# Editing a minibinder against a STAS/SEC14 domain

The target, a STAS/SEC14 domain-containing protein from Myxococcia (possibly just one domain of it): MIAGAKPVVQEYGLIFEESAWPLAYVRFPSKPLSDDGFEYFIERYTAMVERQRPFATILDSRGLTTAITAHQRKLLTDWFDVTGELAGEYHFGIAVLMSNALIRGALKAVTWVKPVPVPIMPFGSIADAAPWVREIFREQRIPITPEIELLLKGRS

The starting design, an 86-residue minibinder: MQDLTKKERGYPLRSIRITLKVAIRILSKEDDPEAKALLEEAKRLLALVDKALEDQEIFKKLVEEFFEFEDEFEDWKQRLRRRRRR

Predicted complex (target, then binder):
Amino acid sequence: MIAGAKPVVQEYGLIFEESAWPLAYVRFPSKPLSDDGFEYFIERYTAMVERQRPFATILDSRGLTTAITAHQRKLLTDWFDVTGELAGEYHFGIAVLMSNALIRGALKAVTWVKPVPVPIMPFGSIADAAPWVREIFREQRIPITPEIELLLKGRS
Amino acid sequence: MQDLTKKERGYPLRSIRITLKVAIRILSKEDDPEAKALLEEAKRLLALVDKALEDQEIFKKLVEEFFEFEDEFEDWKQRLRRRRRR
Repeated sequence: MIAGAKPVVQEYGLIFEESAWPLAYVRFPSKPLSDDGFEYFIERYTAMVERQRPFATILDSRGLTTAITAHQRKLLTDWFDVTGELAGEYHFGIAVLMSNALIRGALKAVTWVKPVPVPIMPFGSIADAAPWVREIFREQRIPITPEIELLLKGRS
Repeated sequence: MQDLTKKERGYPLRSIRITLKVAIRILSKEDDPEAKALLEEAKRLLALVDKALEDQEIFKKLVEEFFEFEDEFEDWKQRLRRRRRR
């Protein structure tokens, strides 16, 4: 039995794949998340931060067709207020996958007005994100394992 | 752009530093004139990151020029992909 193996979790259509830890892959469903589903996403994301081990995430939102609600935005803001300091210590990068270039530009602009303590950058694909993720791992001196390599090469 | 504290400037500057290091690695592998010009610009911007942390006016200018660089770099990458279509 391999210690530390992480199952894929698929509640509310969310996928949390942690087999390549310390690189996690999280995917949003194509249908809008309910407020309960978004709270579940926050709860599971918080659990990753609360392990208090260095990690990065590929956050795949390429399937999202609608903006998150005002309530969901408040949940994110509240999350950063409560968890941001801990996240700043352990969560060393978020590569967000977004299909639309205009939305990617909007994300960049927002993160410069209200900075968050985790490096975050949008990309159109895993292939585009991979060099950025590799550089973050290099700076943290965390090796690229075979599992991480497969994730960076095998998901287009 | 609203003035930020030194700590708050540090957050986006970390992303800028990482992005510029990646751009430099990619551009260094190419020898066309556009790649060389972009490489020199990326190196110039990277050299400003530490100063931008300490000086809000340098920070504002660096962010503005970084957005311009990223637009040009993305355009260059698209042109490179088209030239190398398999």

The site spanned a helical stretch of the target around K108 and W112, a proline-rich loop from P115 to P119, and another helical stretch running from D128 past W132 to E139. The binder's helix 1 lay against the loop, W112 and the surface around W132, and its helix 3 reached K108, W112 and D128.

All structures here were computed, and the effect of each edit was inferred from how a model rated the predicted interface, not from experiment. Edits were always made to the binder, and each trial was compared with the working design, the best one up to that point.

## Helix 1 and the proline-rich loop

Trial 1, S15A+R25E, was predicted to be helpful. In helix 1, S15 had only grazed the target's P119, I120, M121 and W132, whereas alanine settled against P119, a nonpolar surface suited to a methyl group. R25 had formed a salt bridge with the target's E135 but also lay close to the like-charged R138, and glutamate made no lasting contact. Closer packing or relief of repulsion could explain the gain. Both edits entered the working design.

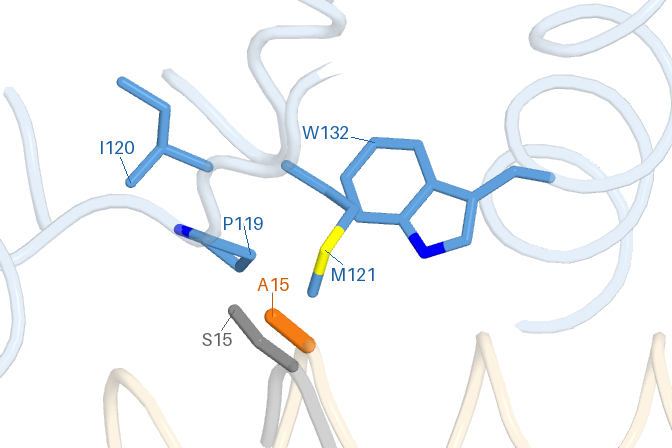
S15A beside the target's P119, I120, M121 and W132, with the old side chain in gray, the new one in orange and target residues in blue. Each close-up shows one of several predicted models, with close polar atoms joined by dashes; the text follows the consensus of the predictions, so the two can differ.

With Y11M+P12Y, trial 2 scored far below the working design. At the start of helix 1, Y11 had rested on the target's V116 and P117, and methionine kept only P117. Tyrosine at 12 retained proline's contacts with the target's W112 and P115, and added hydrogen bonds to the backbone of T111 and K114. However, the binder's F66 lost the target's W112, and F67 lost A109. The bulky ring may have disturbed the seating of helix 3. The pair was dropped.

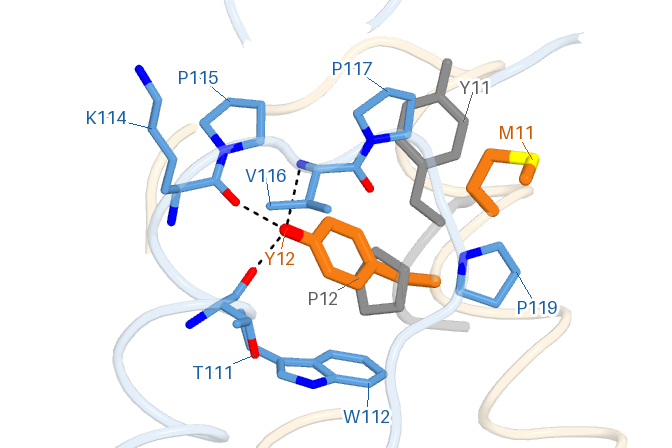
Y11M+P12Y near the target's T111, W112 and the stretch from K114 to P119.

Trial 3 introduced Y11N+K77Y and was much less likely to bind, by the model. Asparagine hydrogen-bonded to the backbone of the target's V116 and P117, but the binder's P12 came away from P115. In helix 3, K77 had paired with the target's D128, which tyrosine merely brushed. Losing either the ring at 11 or the charge at 77 could have been costly, and neither edit was kept.

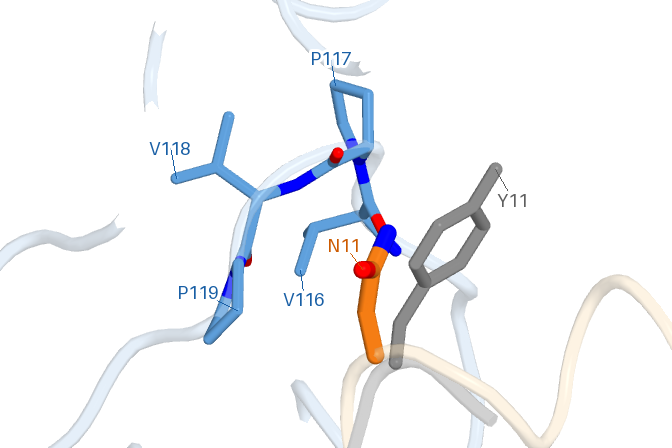
Y11N alongside the target's V116, P117, V118 and P119.

## Around the target's W112 and D128

L4D+F66W, in trial 4, was predicted to diminish binding. L4, in the binder's N-terminal loop, had leaned on the target's P115, and aspartate found no stable partner there. In helix 3, F66 had touched the target's W112 and M121, while tryptophan exchanged W112 for K108. Helix 1 also loosened, with I16 leaving the target's W112 and T19 losing its hydrogen bond to W132. A charge beside a nonpolar loop and an oversized ring were both plausible causes. The working design stood.

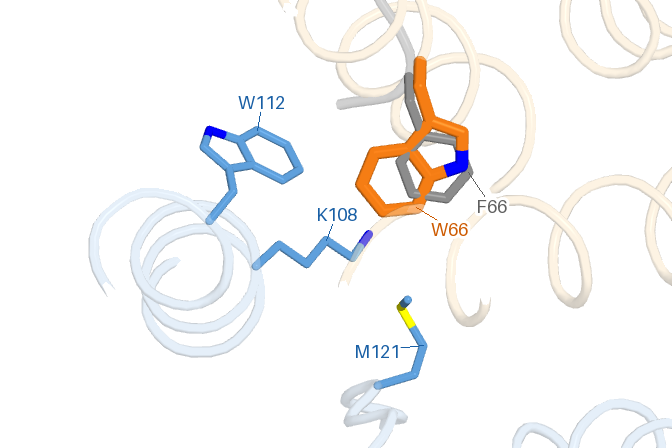
F66W among the target's K108, W112 and M121.

Trial 5 tested P12I alone, and it was predicted to be harmful. Isoleucine met the same target residues as proline, W112 and P115, and the only loss was between the binder's F67 and the target's A109. The contacts explained little, though proline's compact, rigid ring may suit the first turn of helix 1. Proline stayed.

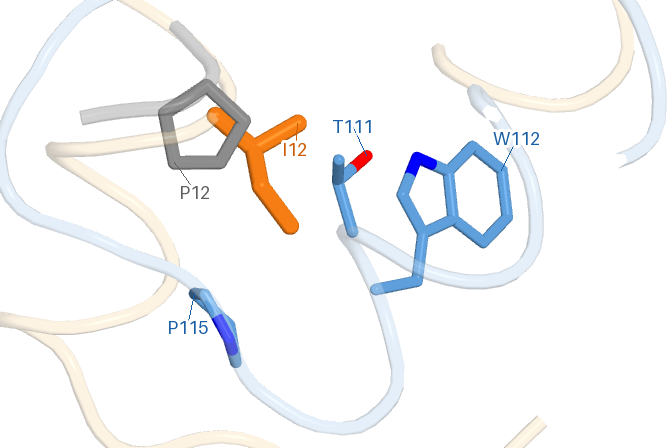
P12I next to the target's T111, W112 and P115.

R81M left trial 6 scoring below the working design. Near the end of helix 3, arginine had formed a salt bridge with the target's D128. Methionine, long but uncharged, held on to nothing. The charge pair probably contributed, and arginine was retained.

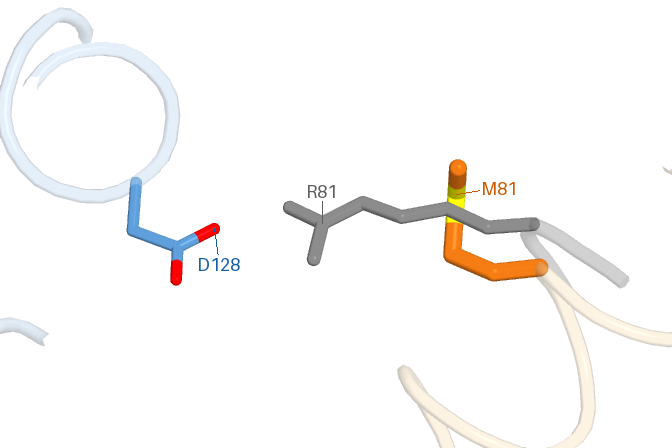
R81M opposite the target's D128.

In trial 7, F67L was predicted to boost binding. This helix 3 phenylalanine had touched the target's K108, A109 and W112, and leucine kept K108 and W112. No added contact accounted for the gain, but a smaller, flexible hydrophobic side chain may have fitted the target helix more comfortably than a flat ring. F67L joined the working design.

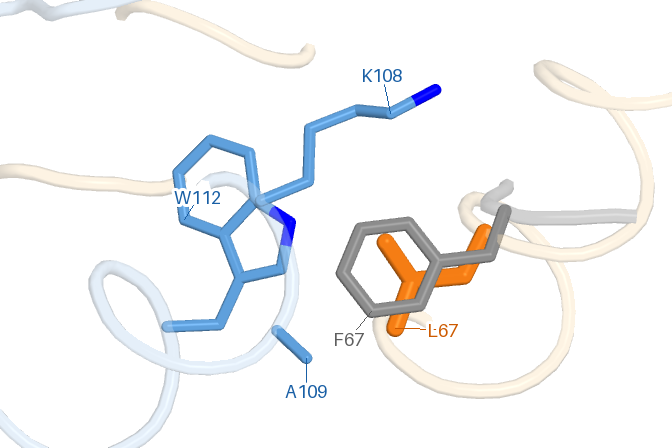
F67L against the target's K108, A109 and W112.

Trial 8 combined P12I+F59T and scored far below the updated working design. The binder shifted, so that residue 12 left the target's W112 and P115 for V110, and the binder's V63 lost W112. Neither phenylalanine nor threonine at 59, in helix 3, made lasting contact with the target. Since P12I alone had cost less in an earlier background, F59 may have helped support the binder's own fold. Both edits were discarded.

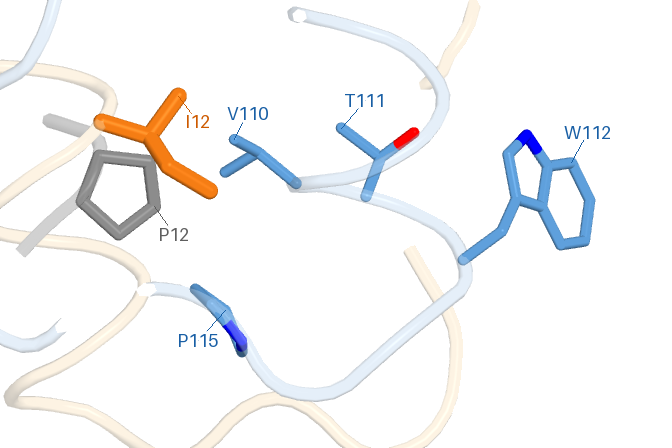
P12I with the target's V110, T111, W112 and P115.

## Near the target's P119, R104 and L107

Trial 9 made R14K+E68D and was more likely to bind, by the model. In helix 1, lysine preserved arginine's contact with the target's P119 and also reached I136. In helix 3, E68 had lacked a regular partner, but the shorter aspartate formed a salt bridge with the target's R104. Elsewhere, the binder's R17 paired with the target's E139, Y11 reached V118, and L67 gained a backbone hydrogen bond to R104. These two conservative edits seemed to improve the seating of both helices, though their shares could not be separated. Both were carried forward.

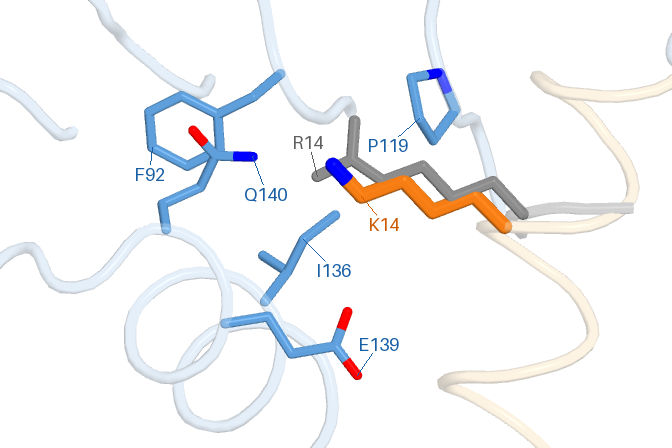
R14K near the target's F92, P119, I136, E139 and Q140.

The reversion A15S, trial 10, was predicted to be harmful. Alanine had sat against the target's P119, with a backbone hydrogen bond to W132. Serine bonded instead to the backbone of the target's I120, while the binder's K14 lost I136 and Y11 moved from V118 to P115. This isolated one edit from trial 1 and suggested that a small nonpolar group seated helix 1 better than a hydroxyl did. Alanine remained.

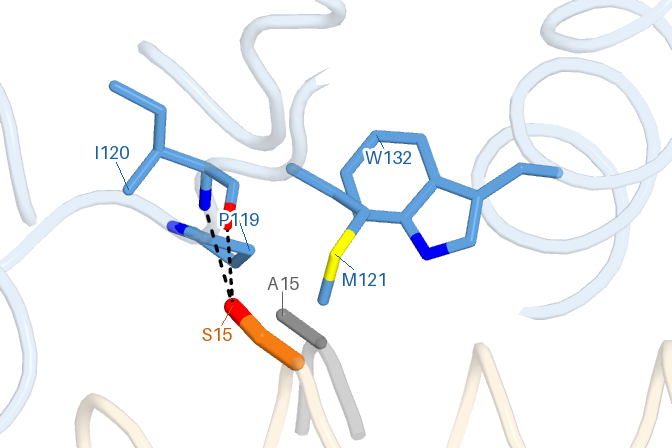
A15S beside the target's P119, I120, M121 and W132.

E70Y+D71E, in trial 11, scored about level with the working design. In helix 3, E70 had touched the target's L107. Tyrosine extended this to I103 and M121 and hydrogen-bonded to the backbone of P122. Glutamate at 71 kept aspartate's salt bridge with the target's R104, though not its close packing there. The wider footprint brought no net benefit, and the pair was not adopted.

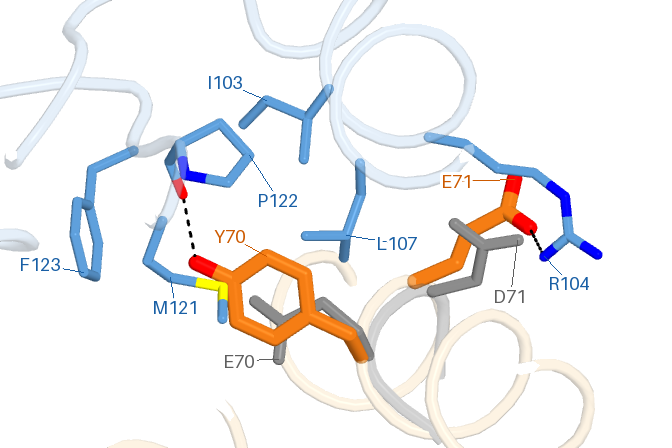
E70Y+D71E near the target's I103, R104, L107, M121, P122 and F123.

Trial 12, F59Q+F66D, was predicted to diminish binding sharply. The model could no longer place the binder reliably, so there were no new contacts to interpret. F59 had only skimmed the target's T111, but F66 had rested on L107 and M121, a hydrophobic patch where a carboxylate would be unwelcome. Replacing two aromatic residues with polar ones may also have weakened the binder's core. Both phenylalanines stayed.

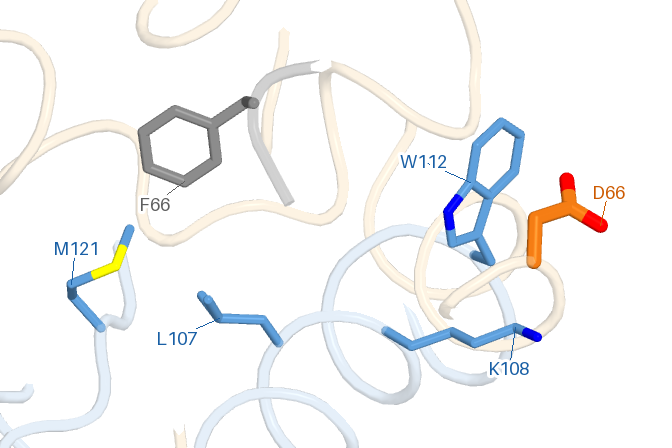
F66D, with the variant laid onto the earlier design's pose, near the target's L107, K108, W112 and M121.

On its own in trial 13, E70Y was predicted to be harmless. Tyrosine again went beyond glutamate's contact with the target's L107, reaching I103 and the backbone of P122. The position evidently had room for a ring without needing one, and the similar result in trial 11 implied that D71E had mattered little. The working design was unchanged.

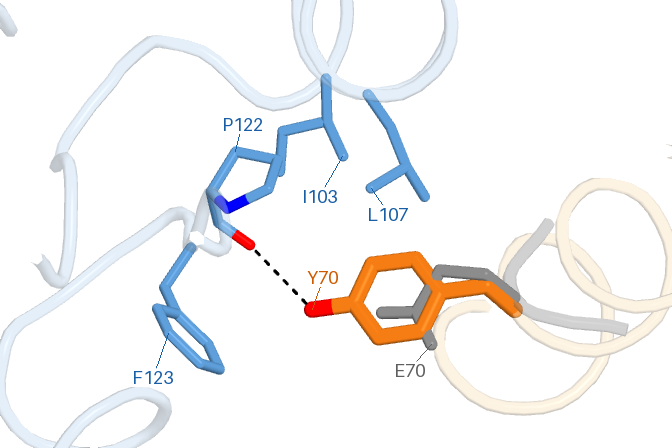
E70Y next to the target's I103, L107, P122 and F123.

## From the N-terminal loop to helix 3

Trial 14 brought L4I+D68L, with essentially no change in predicted binding. Isoleucine kept leucine's hydrophobic contact with the target's P115. Leucine at 68 gave up the salt bridge with the target's R104, and the binder's L67 and D71 lost their polar bonds to it too, while E70 gained a bridge to K108. The R104 pairing thus appeared replaceable, which cautioned against crediting it with the gain in trial 9. Neither edit was taken up.

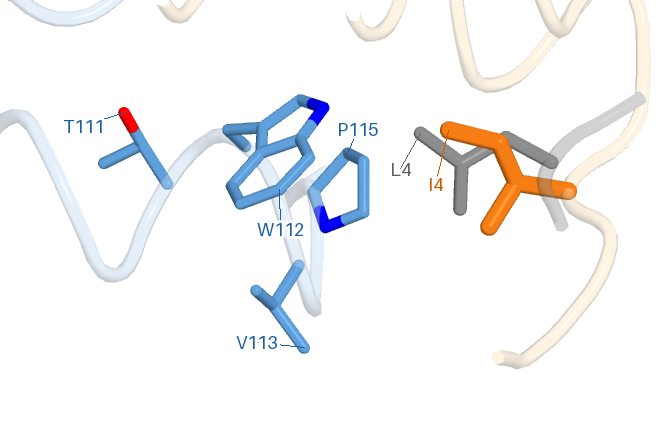
L4I near the target's T111, W112, V113 and P115.

A15Y+I18F made trial 15 far less likely to bind, by the model. The binder adopted a different pose, with residue 15 leaving the target's P119 for a surface including I103, L107, W112 and M121. I18 had nestled among the target's W132, E135, I136 and E139, whereas phenylalanine lost the latter two and met F123 and P131. The rings were probably too bulky for the original arrangement, especially in place of alanine, although neither was tested alone. The pair was set aside.

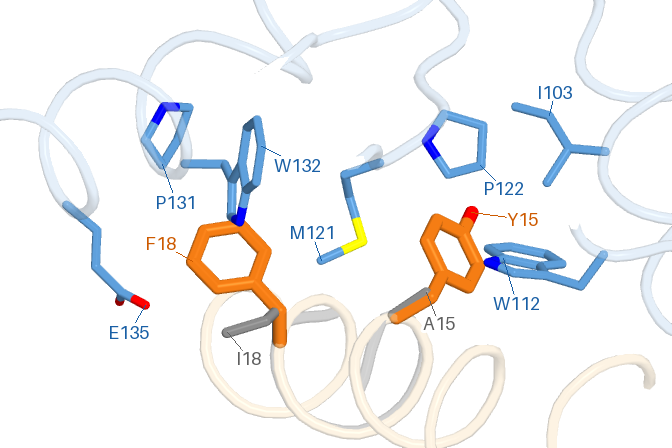
A15Y+I18F, with the old binder laid onto the new pose, among the target's I103, W112, M121, P122, P131, W132 and E135.

In trial 16, L67I scored roughly the same as the working design. Isoleucine touched the target's L107 and K108, as leucine had, and leaned on R104 in place of the backbone hydrogen bond. The binder's V63 lost the target's W112. Either medium-sized aliphatic side chain seemed to suit the spot, and leucine was kept.

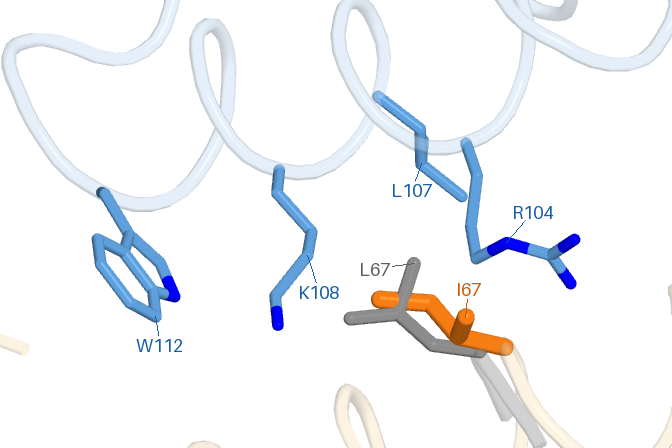
L67I against the target's R104, L107, K108 and W112.

Trial 17, K60I+R81Y, was predicted to be neutral. In helix 3, K60 had scarcely reached the target's W112, while isoleucine sat against its ring. Tyrosine at 81 lost the salt bridge to the target's D128, as methionine had in trial 6. The new hydrophobic contact may have offset that loss, or the bridge may have mattered less in this background. The edits were not retained.

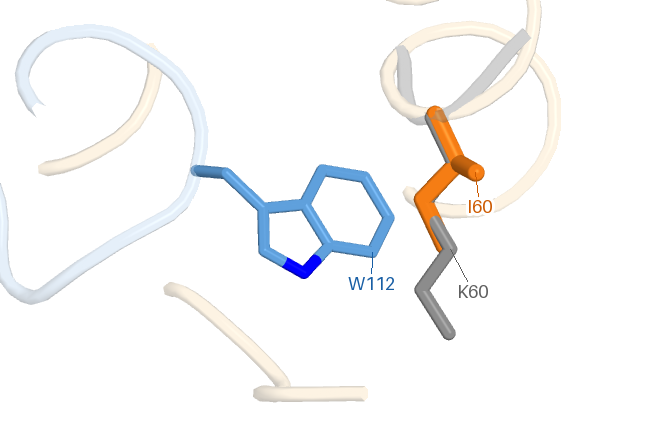
K60I beside the target's W112.

D75S, in trial 18, was predicted to be harmless. Neither aspartate nor serine at this helix 3 position made sustained contact with the target, so removing the charge had little to act on. The working design stayed as it was.

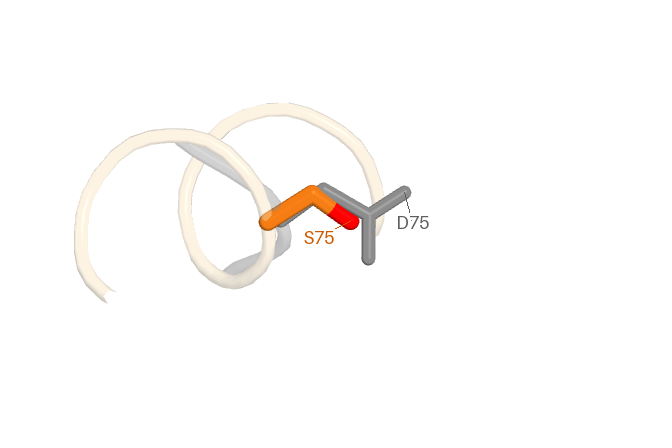
D75S, with no target residue close enough to be drawn.

## The interface as a whole

The best design came from trial 9 and carried R14K+S15A+R25E+F67L+E68D. It scored far above the starting design, and its interface was predicted with confidence.

Its sequence: MQDLTKKERGYPLKAIRITLKVAIEILSKEDDPEAKALLEEAKRLLALVDKALEDQEIFKKLVEEFLDFEDEFEDWKQRLRRRRRR

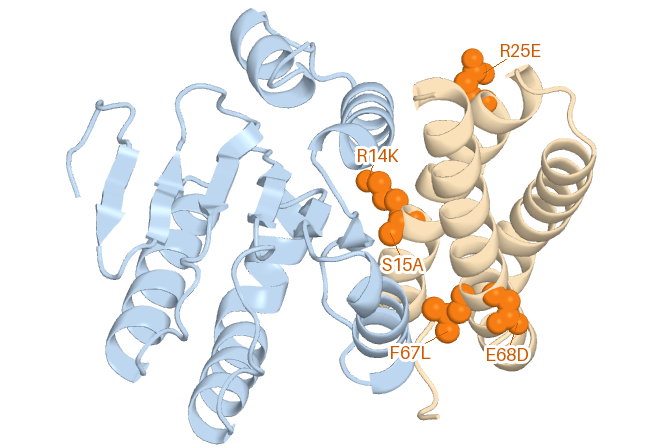
The whole final complex, with the target in pale blue, the binder in pale orange and the side chains that differ from the start as orange spheres.

Along helix 1, the predictions favored a close, largely nonpolar fit. Alanine at 15, against the target's P119, did better than serine, and proline at 12 did better than isoleucine. Y11 on the target's P117 and V118, K14 by P119 and I136, and I18 by W132 and I136 completed this face, though they were only ever edited in pairs. The binder's T19 hydrogen-bonded to the target's W132, and R17 and K21 met the acidic edge formed by E135 and E139.

Along helix 3, the predictions favored leucine or isoleucine at 67, beside the target's L107 and K108, and keeping phenylalanine at 66, against L107 and M121, and at 59. Charge pairs looked more negotiable. The binder's D68 and D71 complemented the target's R104, and R81 complemented D128, but each bridge could be lost without a net penalty when another edit came along. Positions 70 and 75 tolerated the changes tried.

The predictions argued against bulky rings at 12 and 15 and against charges facing the target's hydrophobic patches, although that evidence came from paired edits. Added hydrogen bonds and broader contact were not enough in themselves. The model preferred side chains sized to let both helices sit on the target together.